# Mutations in a minibinder against a Nocardioides protein

The target was the Activator of Hsp90 ATPase homologue 1/2-like C-terminal domain-containing protein from Nocardioides.

Target sequence: MDPIRNAFVVDATPALAFEVFTLGMGSWWDRAYTPDPDSFDGIAIVPEVGAPVAMVHGDSSYPFGNVTVWEPGARYAQTFWLAMDPAHPSTLEVTFTGTDAGTRVEFEHGGWNDDNASYREKYGDWSLLLDRYRAAVAETG

Starting minibinder: RRRRRALRLSEARARALRRIEYRRTSDGDYAVFLYFENGESMMGFMTEEEFENFMNYVREVQQ

Predicted structure:
């Protein structure tokens, strides 16, 4: 089953685009797509392969993935189980490529298999979330 | 331009902050980077007023 794909260009360096996507994920994430919109405080990342990526709600932390690739300015990847069975995670992968117009960002939500494919239909809103990411990059740049 | 939700920290997380870095944005707001004792990082955007309030809060929690 094919990954869910989105690609676009942002007016920023690859390093900045990477930084806002990863370290700034909580700033552009829509609280409606969290365990509890009212208590959502952000997303915490340890920038290290194997480390958790977690929703922060007050003093509580709810991991929804582990970092699998951390290549600043070039490539980020993680496992992903938000709103799905954590035993059978999907994957997020994002690449950042410098161009004359800025940085080409290529986003994929993949890793679909027989054990998790039924969840794929839940994730029709990536373009809306990535529009928020694009706005965050524009503000930063 | 859409304003982003500012970072919010519990007292426990504010006490665990190891380092704060920040940069002015083109709009005069702040991009604020938080680094915690456990290796976690978070980033968010604040207006100047939100940043002042946030820095005062952290100072009070950590004094």
């Amino acid at each position: 089953m094919d990954p869910i794909r989105n690609a676009f260009v942002v007016d920023a360096t690859p390093a900045l685009a990477f930084e806002v996507f990863t370290l700034g994920m909580g700033s552009w994430w829509d609280r409606a797509y969290t365990p509890d919109p009212d208590s959502f405080d952000g997303i915490a990342i340890v920038p290290e392969v194997g480390a958790p990526v977690a929703m922060v709600h007050g003093d509580s932390s709810y991991p929804f993935g582990n970092v699998t690739v951390w290549e600043p300015g070039a490539r980020y990847a993680q496992t992903f189980w938000l709103a799905m069975d954590p035993a059978h995670p999907s994957t997020l992968e994002v690449t950042f490529t410098g161009t004359d117009a800025g940085t080409r960002v290529e986003f994929e939500h993949g890793g679909w298999n027989d054990d998790n494919a039924s969840y794929r239909e839940k994730y029709g809103d990536w373009s809306l979330l990535l529009d928020r990411y694009r706005a965050a990059v524009a503000e930063t740049g | 331009r859409r304003r982003r939700r500012a970072l919010r920290l519990s007292e426990a997380r504010a006490r665990a902050l190891r380092r704060i870095e920040y940069r002015r944005t083109s709009d005069g707001d702040y991009a604020v980077f938080l680094y915690f004792e456990n290796g976690e990082s978070m980033m968010g955007f604040m207006t100047e007023e939100e940043f002042e309030n946030f820095m005062n809060y952290v100072r009070e929690v950590q004094q």

All structures and binding effects described here were predicted by computation, and none was measured.

## S26D/D27Y/E40T

S26D/D27Y/E40T was predicted to impair binding and was discarded. In the starting binder, Ser26 and Asp27 lay near target Glu139, while binder Glu40 rested against target Ala44 and Val46. The mutant could not be placed reliably, so its contacts offered no explanation.

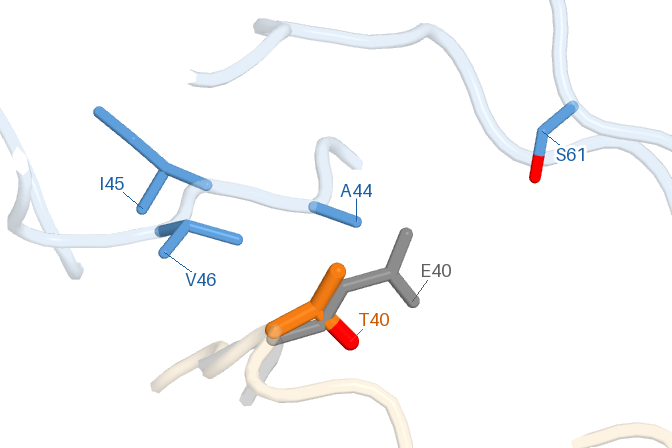
E40T beside target Ala44, Ile45 and Val46, with the old side chain gray, the new one orange and target residues blue. Each close-up shows one of several predicted models, with close polar atoms joined by dashes; a bond that most other predictions lack is treated as absent in the text.

## R4I

R4I left predicted affinity about the same and was not kept. The binder's loop arginine had hydrogen-bonded to the backbone of target Arg132; isoleucine instead lay against target Ser27, Ala135 and Ala136. Nonpolar packing may have compensated for the lost bond.

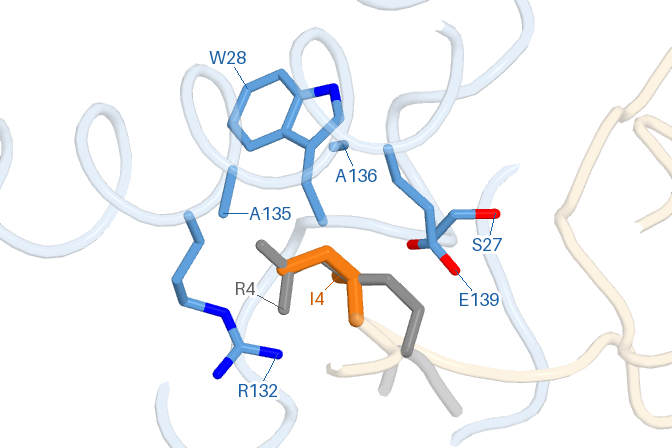
R4I near target Ser27, Arg132, Ala135 and Ala136.

## M42L

M42L came out behind the starting design in the prediction. Met42, in the binder's third strand, had packed against target Gly42, Ala44 and Val56, whereas the mutant had no dependable bound arrangement. Branched leucine may follow this surface less well than flexible methionine.

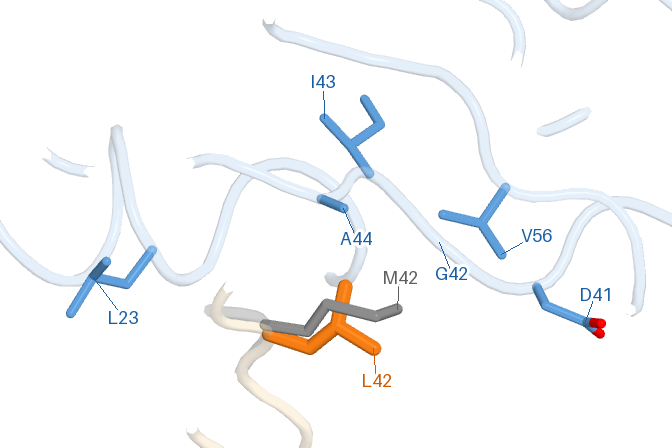
M42L near target Gly42, Ala44 and Val56.

## F33Y

With F33Y, predicted affinity increased greatly, making this the best design so far. Phe33, in the binder's second strand, had touched target Glu19 and Leu23. Tyrosine stayed against Glu19 and hydrogen-bonded to it, while binder Arg23 lost its salt bridge to that residue. A hydroxyl held on a rigid ring apparently suited this carboxylate better than a mobile arginine did.

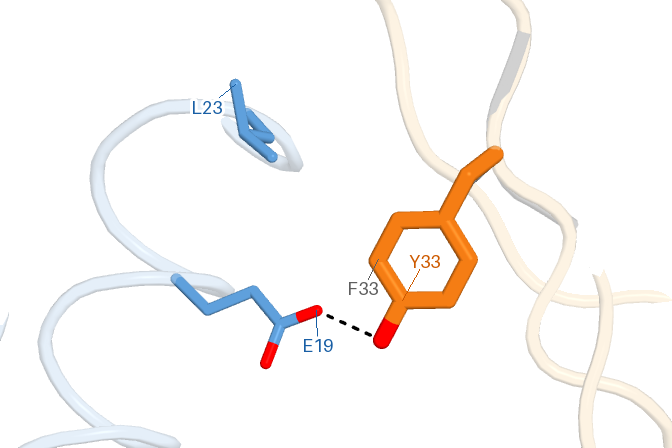
F33Y beside target Glu19 and Leu23.

## R4D

Added to the F33Y design, R4D made little difference to predicted binding and was dropped. Aspartate formed a salt bridge with target Arg31, replacing arginine's contacts with target Arg132, Ala135 and Ala136. Binder Arg5 and Phe45 also lost contacts, so gains and losses may have cancelled.

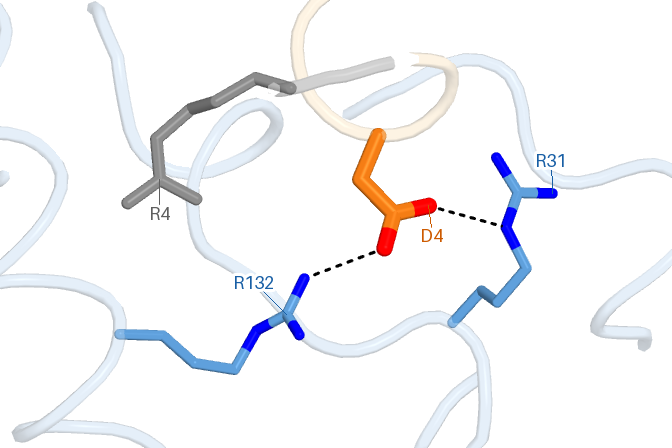
R4D near target Arg31 and Arg132, with the old binder superimposed on the new pose.

## R4W/R13E/D29N

R4W/R13E/D29N was predicted to impair binding severely. It replaced binder Arg4, reversed the charge of the helical Arg13 that had lain against target Val56, and neutralized binder Asp29 near target Glu139. No trustworthy pose emerged. Repulsion between the new glutamate and target Asp59 was one possible cause, but no mutation was isolated.

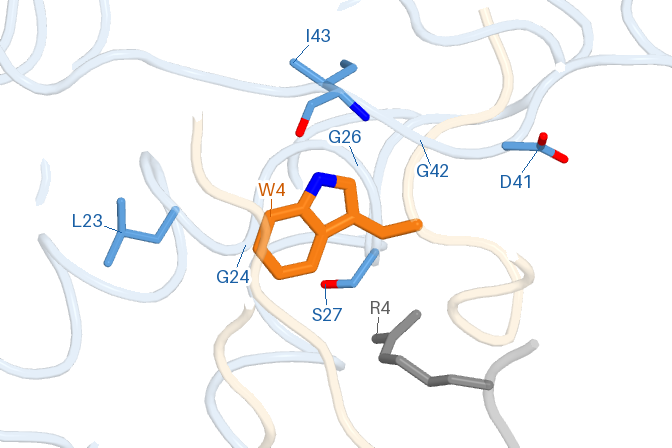
R4W, with the mutant superimposed on the earlier design's pose and target Leu23, Ser27 and Asp41 among the residues drawn.

## S26K/E40A/S41A

S26K/E40A/S41A came out ahead in the prediction and became the best design so far. Where the binder's loop serine had only grazed the target's C-terminus, Lys26 hydrogen-bonded to the backbone of target Ala138 and packed against target Gly141.

In the binder's third strand, Ala40 gave up most of glutamate's packing, while Ala41 kept the main-chain hydrogen bond with target Ile45, which needs no side chain. Binder Arg13 also gained hydrogen bonds to the target backbone from Gly58 to Ser60. The credit could not be divided among the mutations.

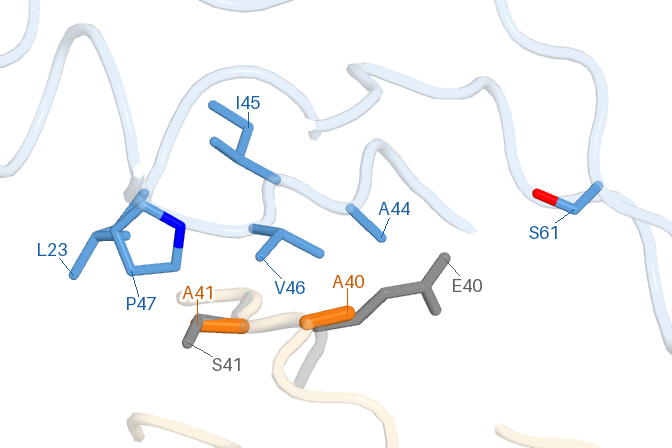
E40A/S41A beside target Ala44, Ile45 and Val46.

## M42L in the new background

Predicted affinity decreased again with M42L. Methionine had covered target Gly42, Ile43 and Ala44, but leucine merely brushed target Leu23 and Ile43, and binder Arg8 and Arg13 lost contacts too. This supported the inference that the site favored methionine's reach and flexibility.

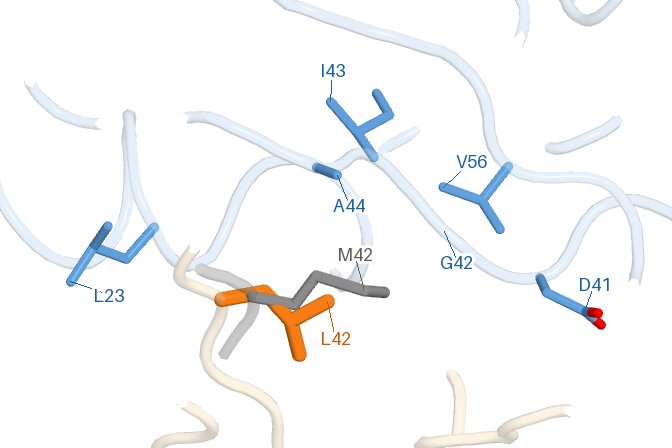
M42L near target Leu23, Gly42, Ile43 and Ala44.

## D29E

D29E was essentially neutral in the prediction and was not retained. Either acid, in the binder's second strand, sat close to target Glu139, so lengthening the side chain presumably left any repulsion in place.

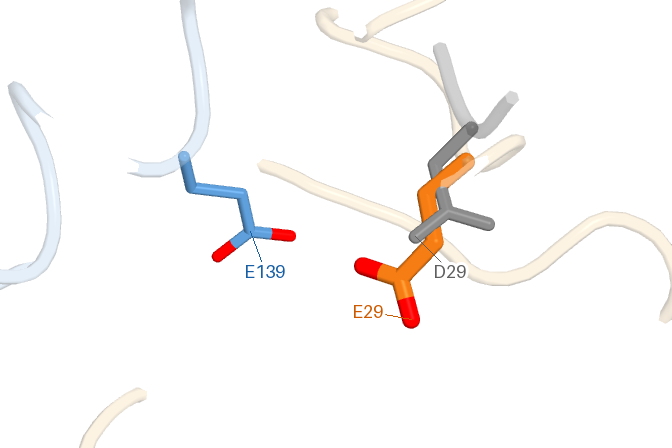
D29E beside target Glu139.

## F45L

F45L was predicted to improve binding and was carried forward. The third-strand phenylalanine had contacted target Ser27, Glu139 and Thr140; leucine kept only Glu139. The backbones of binder Lys26 and Met43 gained hydrogen bonds to target Gly141 and Ser27, respectively, although binder Arg13 lost its recently acquired ones. Removing the bulky ring may have let the neighboring main chain settle closer.

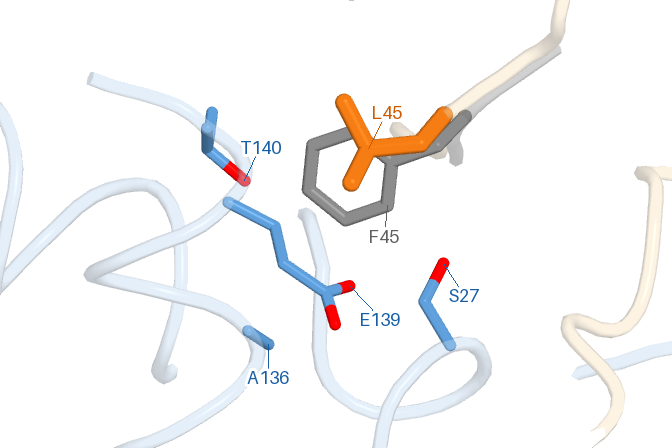
F45L near target Ser27, Glu139 and Thr140.

## R2L/R13W/G44V

Predicted affinity increased with R2L/R13W/G44V, which became the best design so far. Binder Arg2 had lacked a stable partner, but leucine packed against target Trp28, Arg132 and Ala136, and its backbone hydrogen-bonded to target Glu139. In the binder's helix, tryptophan extended arginine's contact with target Val56 to Ala44 and Asp59, and bonded to the backbone of target Gly58.

Binder Arg8 and Ser10 also gained contacts, while Val44, like the glycine it replaced, scarcely reached target Ser27. Spreading a broad indole over partly nonpolar strands plausibly helped, though R13W was never tested alone.

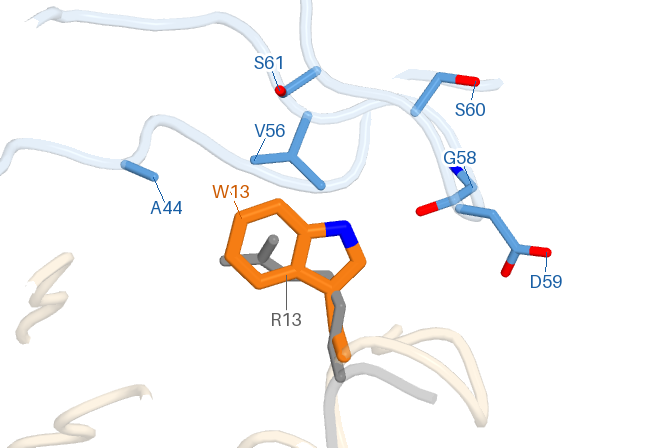
R13W beside target Ala44, Val56, Gly58 and Asp59.

## K26N/G39M/A41F

K26N/G39M/A41F came out behind in the prediction. Binder Asn26 preserved lysine's contacts with target Gly141. In the binder's third strand, Met39 added packing against target Val46, and Phe41 against target Leu23 and Pro47. These added contacts did not explain the setback.

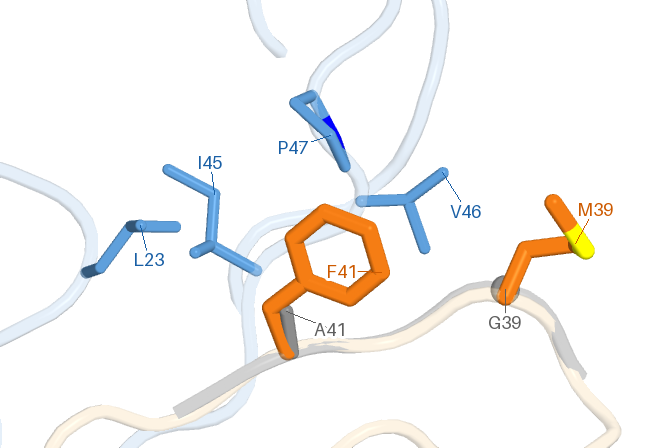
G39M/A41F near target Leu23, Ile45, Val46 and Pro47.

## R5A/S10Y/A41I

With R5A/S10Y/A41I, predicted affinity decreased sharply. Binder Ser10 had hydrogen-bonded to the target's Gly58 and Asp59, whereas tyrosine made no lasting contact, perhaps being too long to fit against that loop. Binder position 5 exchanged target Arg31 for Asp41, and binder Ile41 reached target Leu23 and Pro47, as phenylalanine had. Both the lost serine bonds and bulk at position 41 could have contributed.

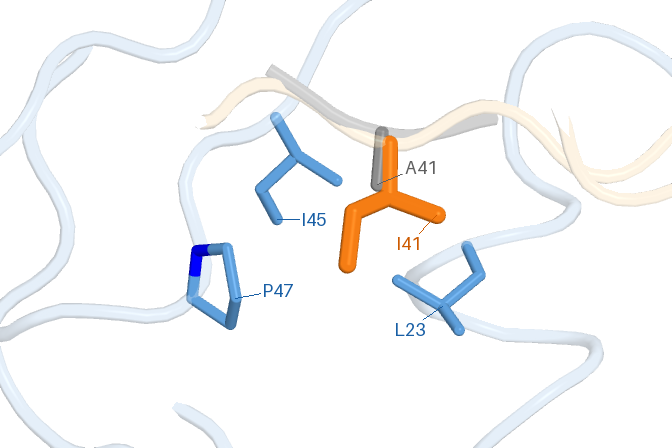
A41I beside target Leu23, Ile45 and Pro47.

## R1Q/R4Q/M43L

R1Q/R4Q/M43L finished about level with the best design so far in the prediction and was set aside. Both loop arginines had only skimmed target Glu139, and the glutamines found no regular partner. Binder Leu43 retained methionine's main-chain hydrogen bonds to target Leu23 and Ser27 and its packing against target Val20 and Leu23, suggesting that either nonpolar side chain sufficed.

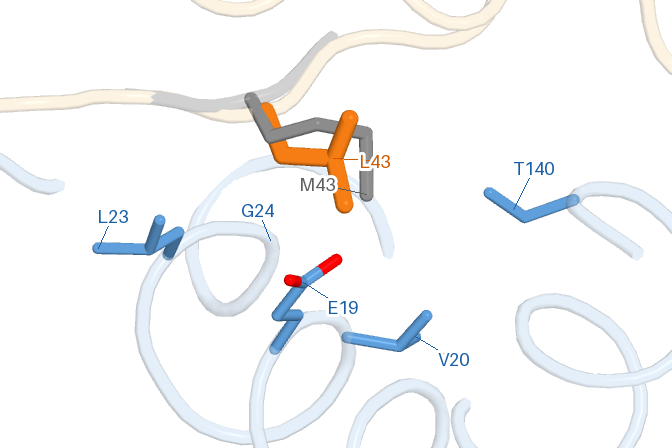
M43L near target Glu19, Val20 and Leu23.

## L2F

L2F hardly altered predicted affinity, so leucine stayed. Phenylalanine gave up the packing against target Trp28, Arg132 and Ala136 and only brushed target Glu139. These contacts from the binder's N-terminal loop therefore seemed to contribute little.

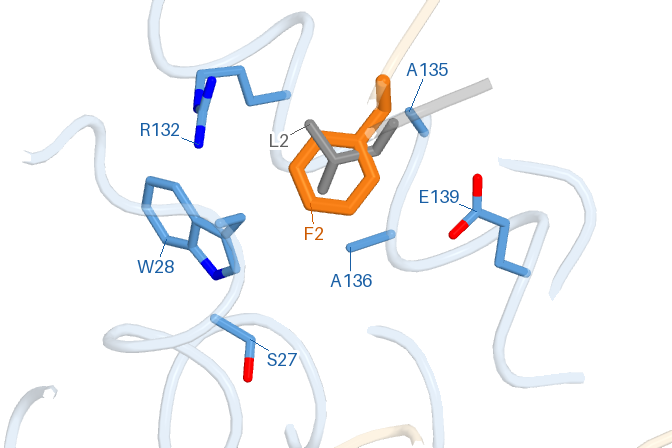
L2F near target Trp28, Arg132, Ala136 and Glu139.

## L45A

L45A had no appreciable effect on predicted binding and was not adopted. Alanine lost leucine's packing against target Glu139 and made only glancing contact with target Thr140. The earlier benefit at binder position 45 thus probably came from removing the ring.

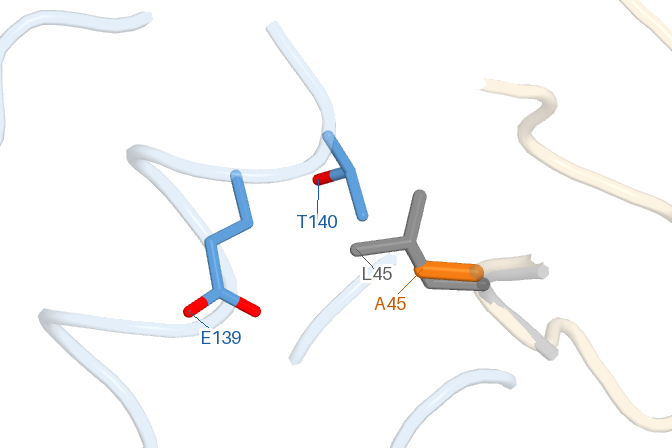
L45A beside target Glu139 and Thr140.

## L2Y/R23Y/G39L

L2Y/R23Y/G39L was predicted to impair binding. Binder Tyr2 occupied much the same patch as leucine, and Leu39 remained peripheral. Arg23, in the binder's first strand, had packed against target Thr140 and bonded to its backbone; tyrosine did neither. Binder Lys26 also lost its bond to target Gly141. A loosened hold on the target's C-terminus was a plausible cause, though not traceable to one mutation.

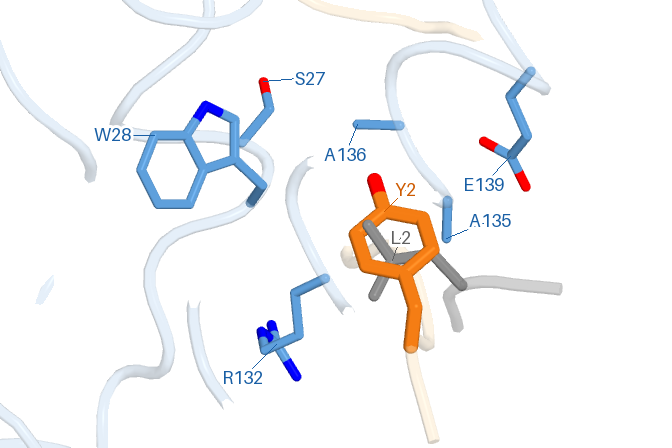
L2Y near target Trp28, Arg132, Ala135 and Ala136.

## What the target wants from a binder

The best design overall carried R2L/R13W/S26K/F33Y/E40A/S41A/G44V/F45L and came out far ahead of the start in the prediction, with a confidently modelled interface.

Final sequence: RLRRRALRLSEAWARALRRIEYRRTKDGDYAVYLYFENGAAMMVLMTEEEFENFMNYVREVQQ

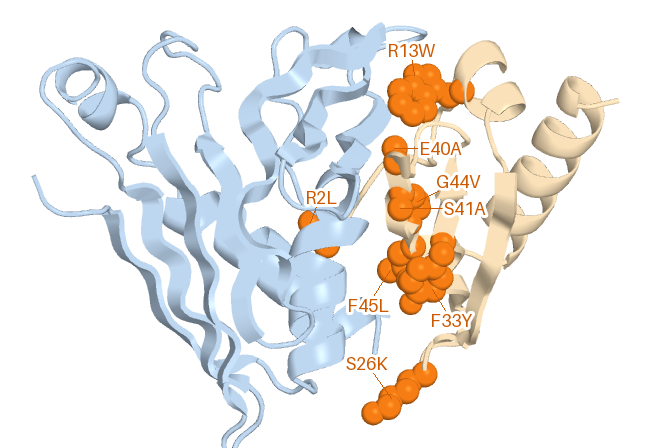
The final complex, with the target pale blue, the binder pale orange and side chains that differ from the start as orange spheres.

The predictions favored a binder whose third strand formed main-chain hydrogen bonds from positions 41 and 43 to target Ile45 and Leu23. The clearest preferences in the binder were tyrosine at 33 to bond with target Glu19, methionine over leucine at 42, and leucine or alanine over phenylalanine at 45. Position 43 accepted methionine or leucine.

With less certainty, because the mutations came in groups, the predictions favored binder Ser10 and Trp13 against the target's Gly58 and Asp59 loop, binder Arg23 and Lys26 at the target's C-terminus, and a small residue at binder position 41. Single mutations at binder positions 2, 4 and 29 mattered little. The predictions argued against combinations that put tyrosine at 10 or 23, an acid at 13, or bulk at 39 or 41, even when that bulk added contacts.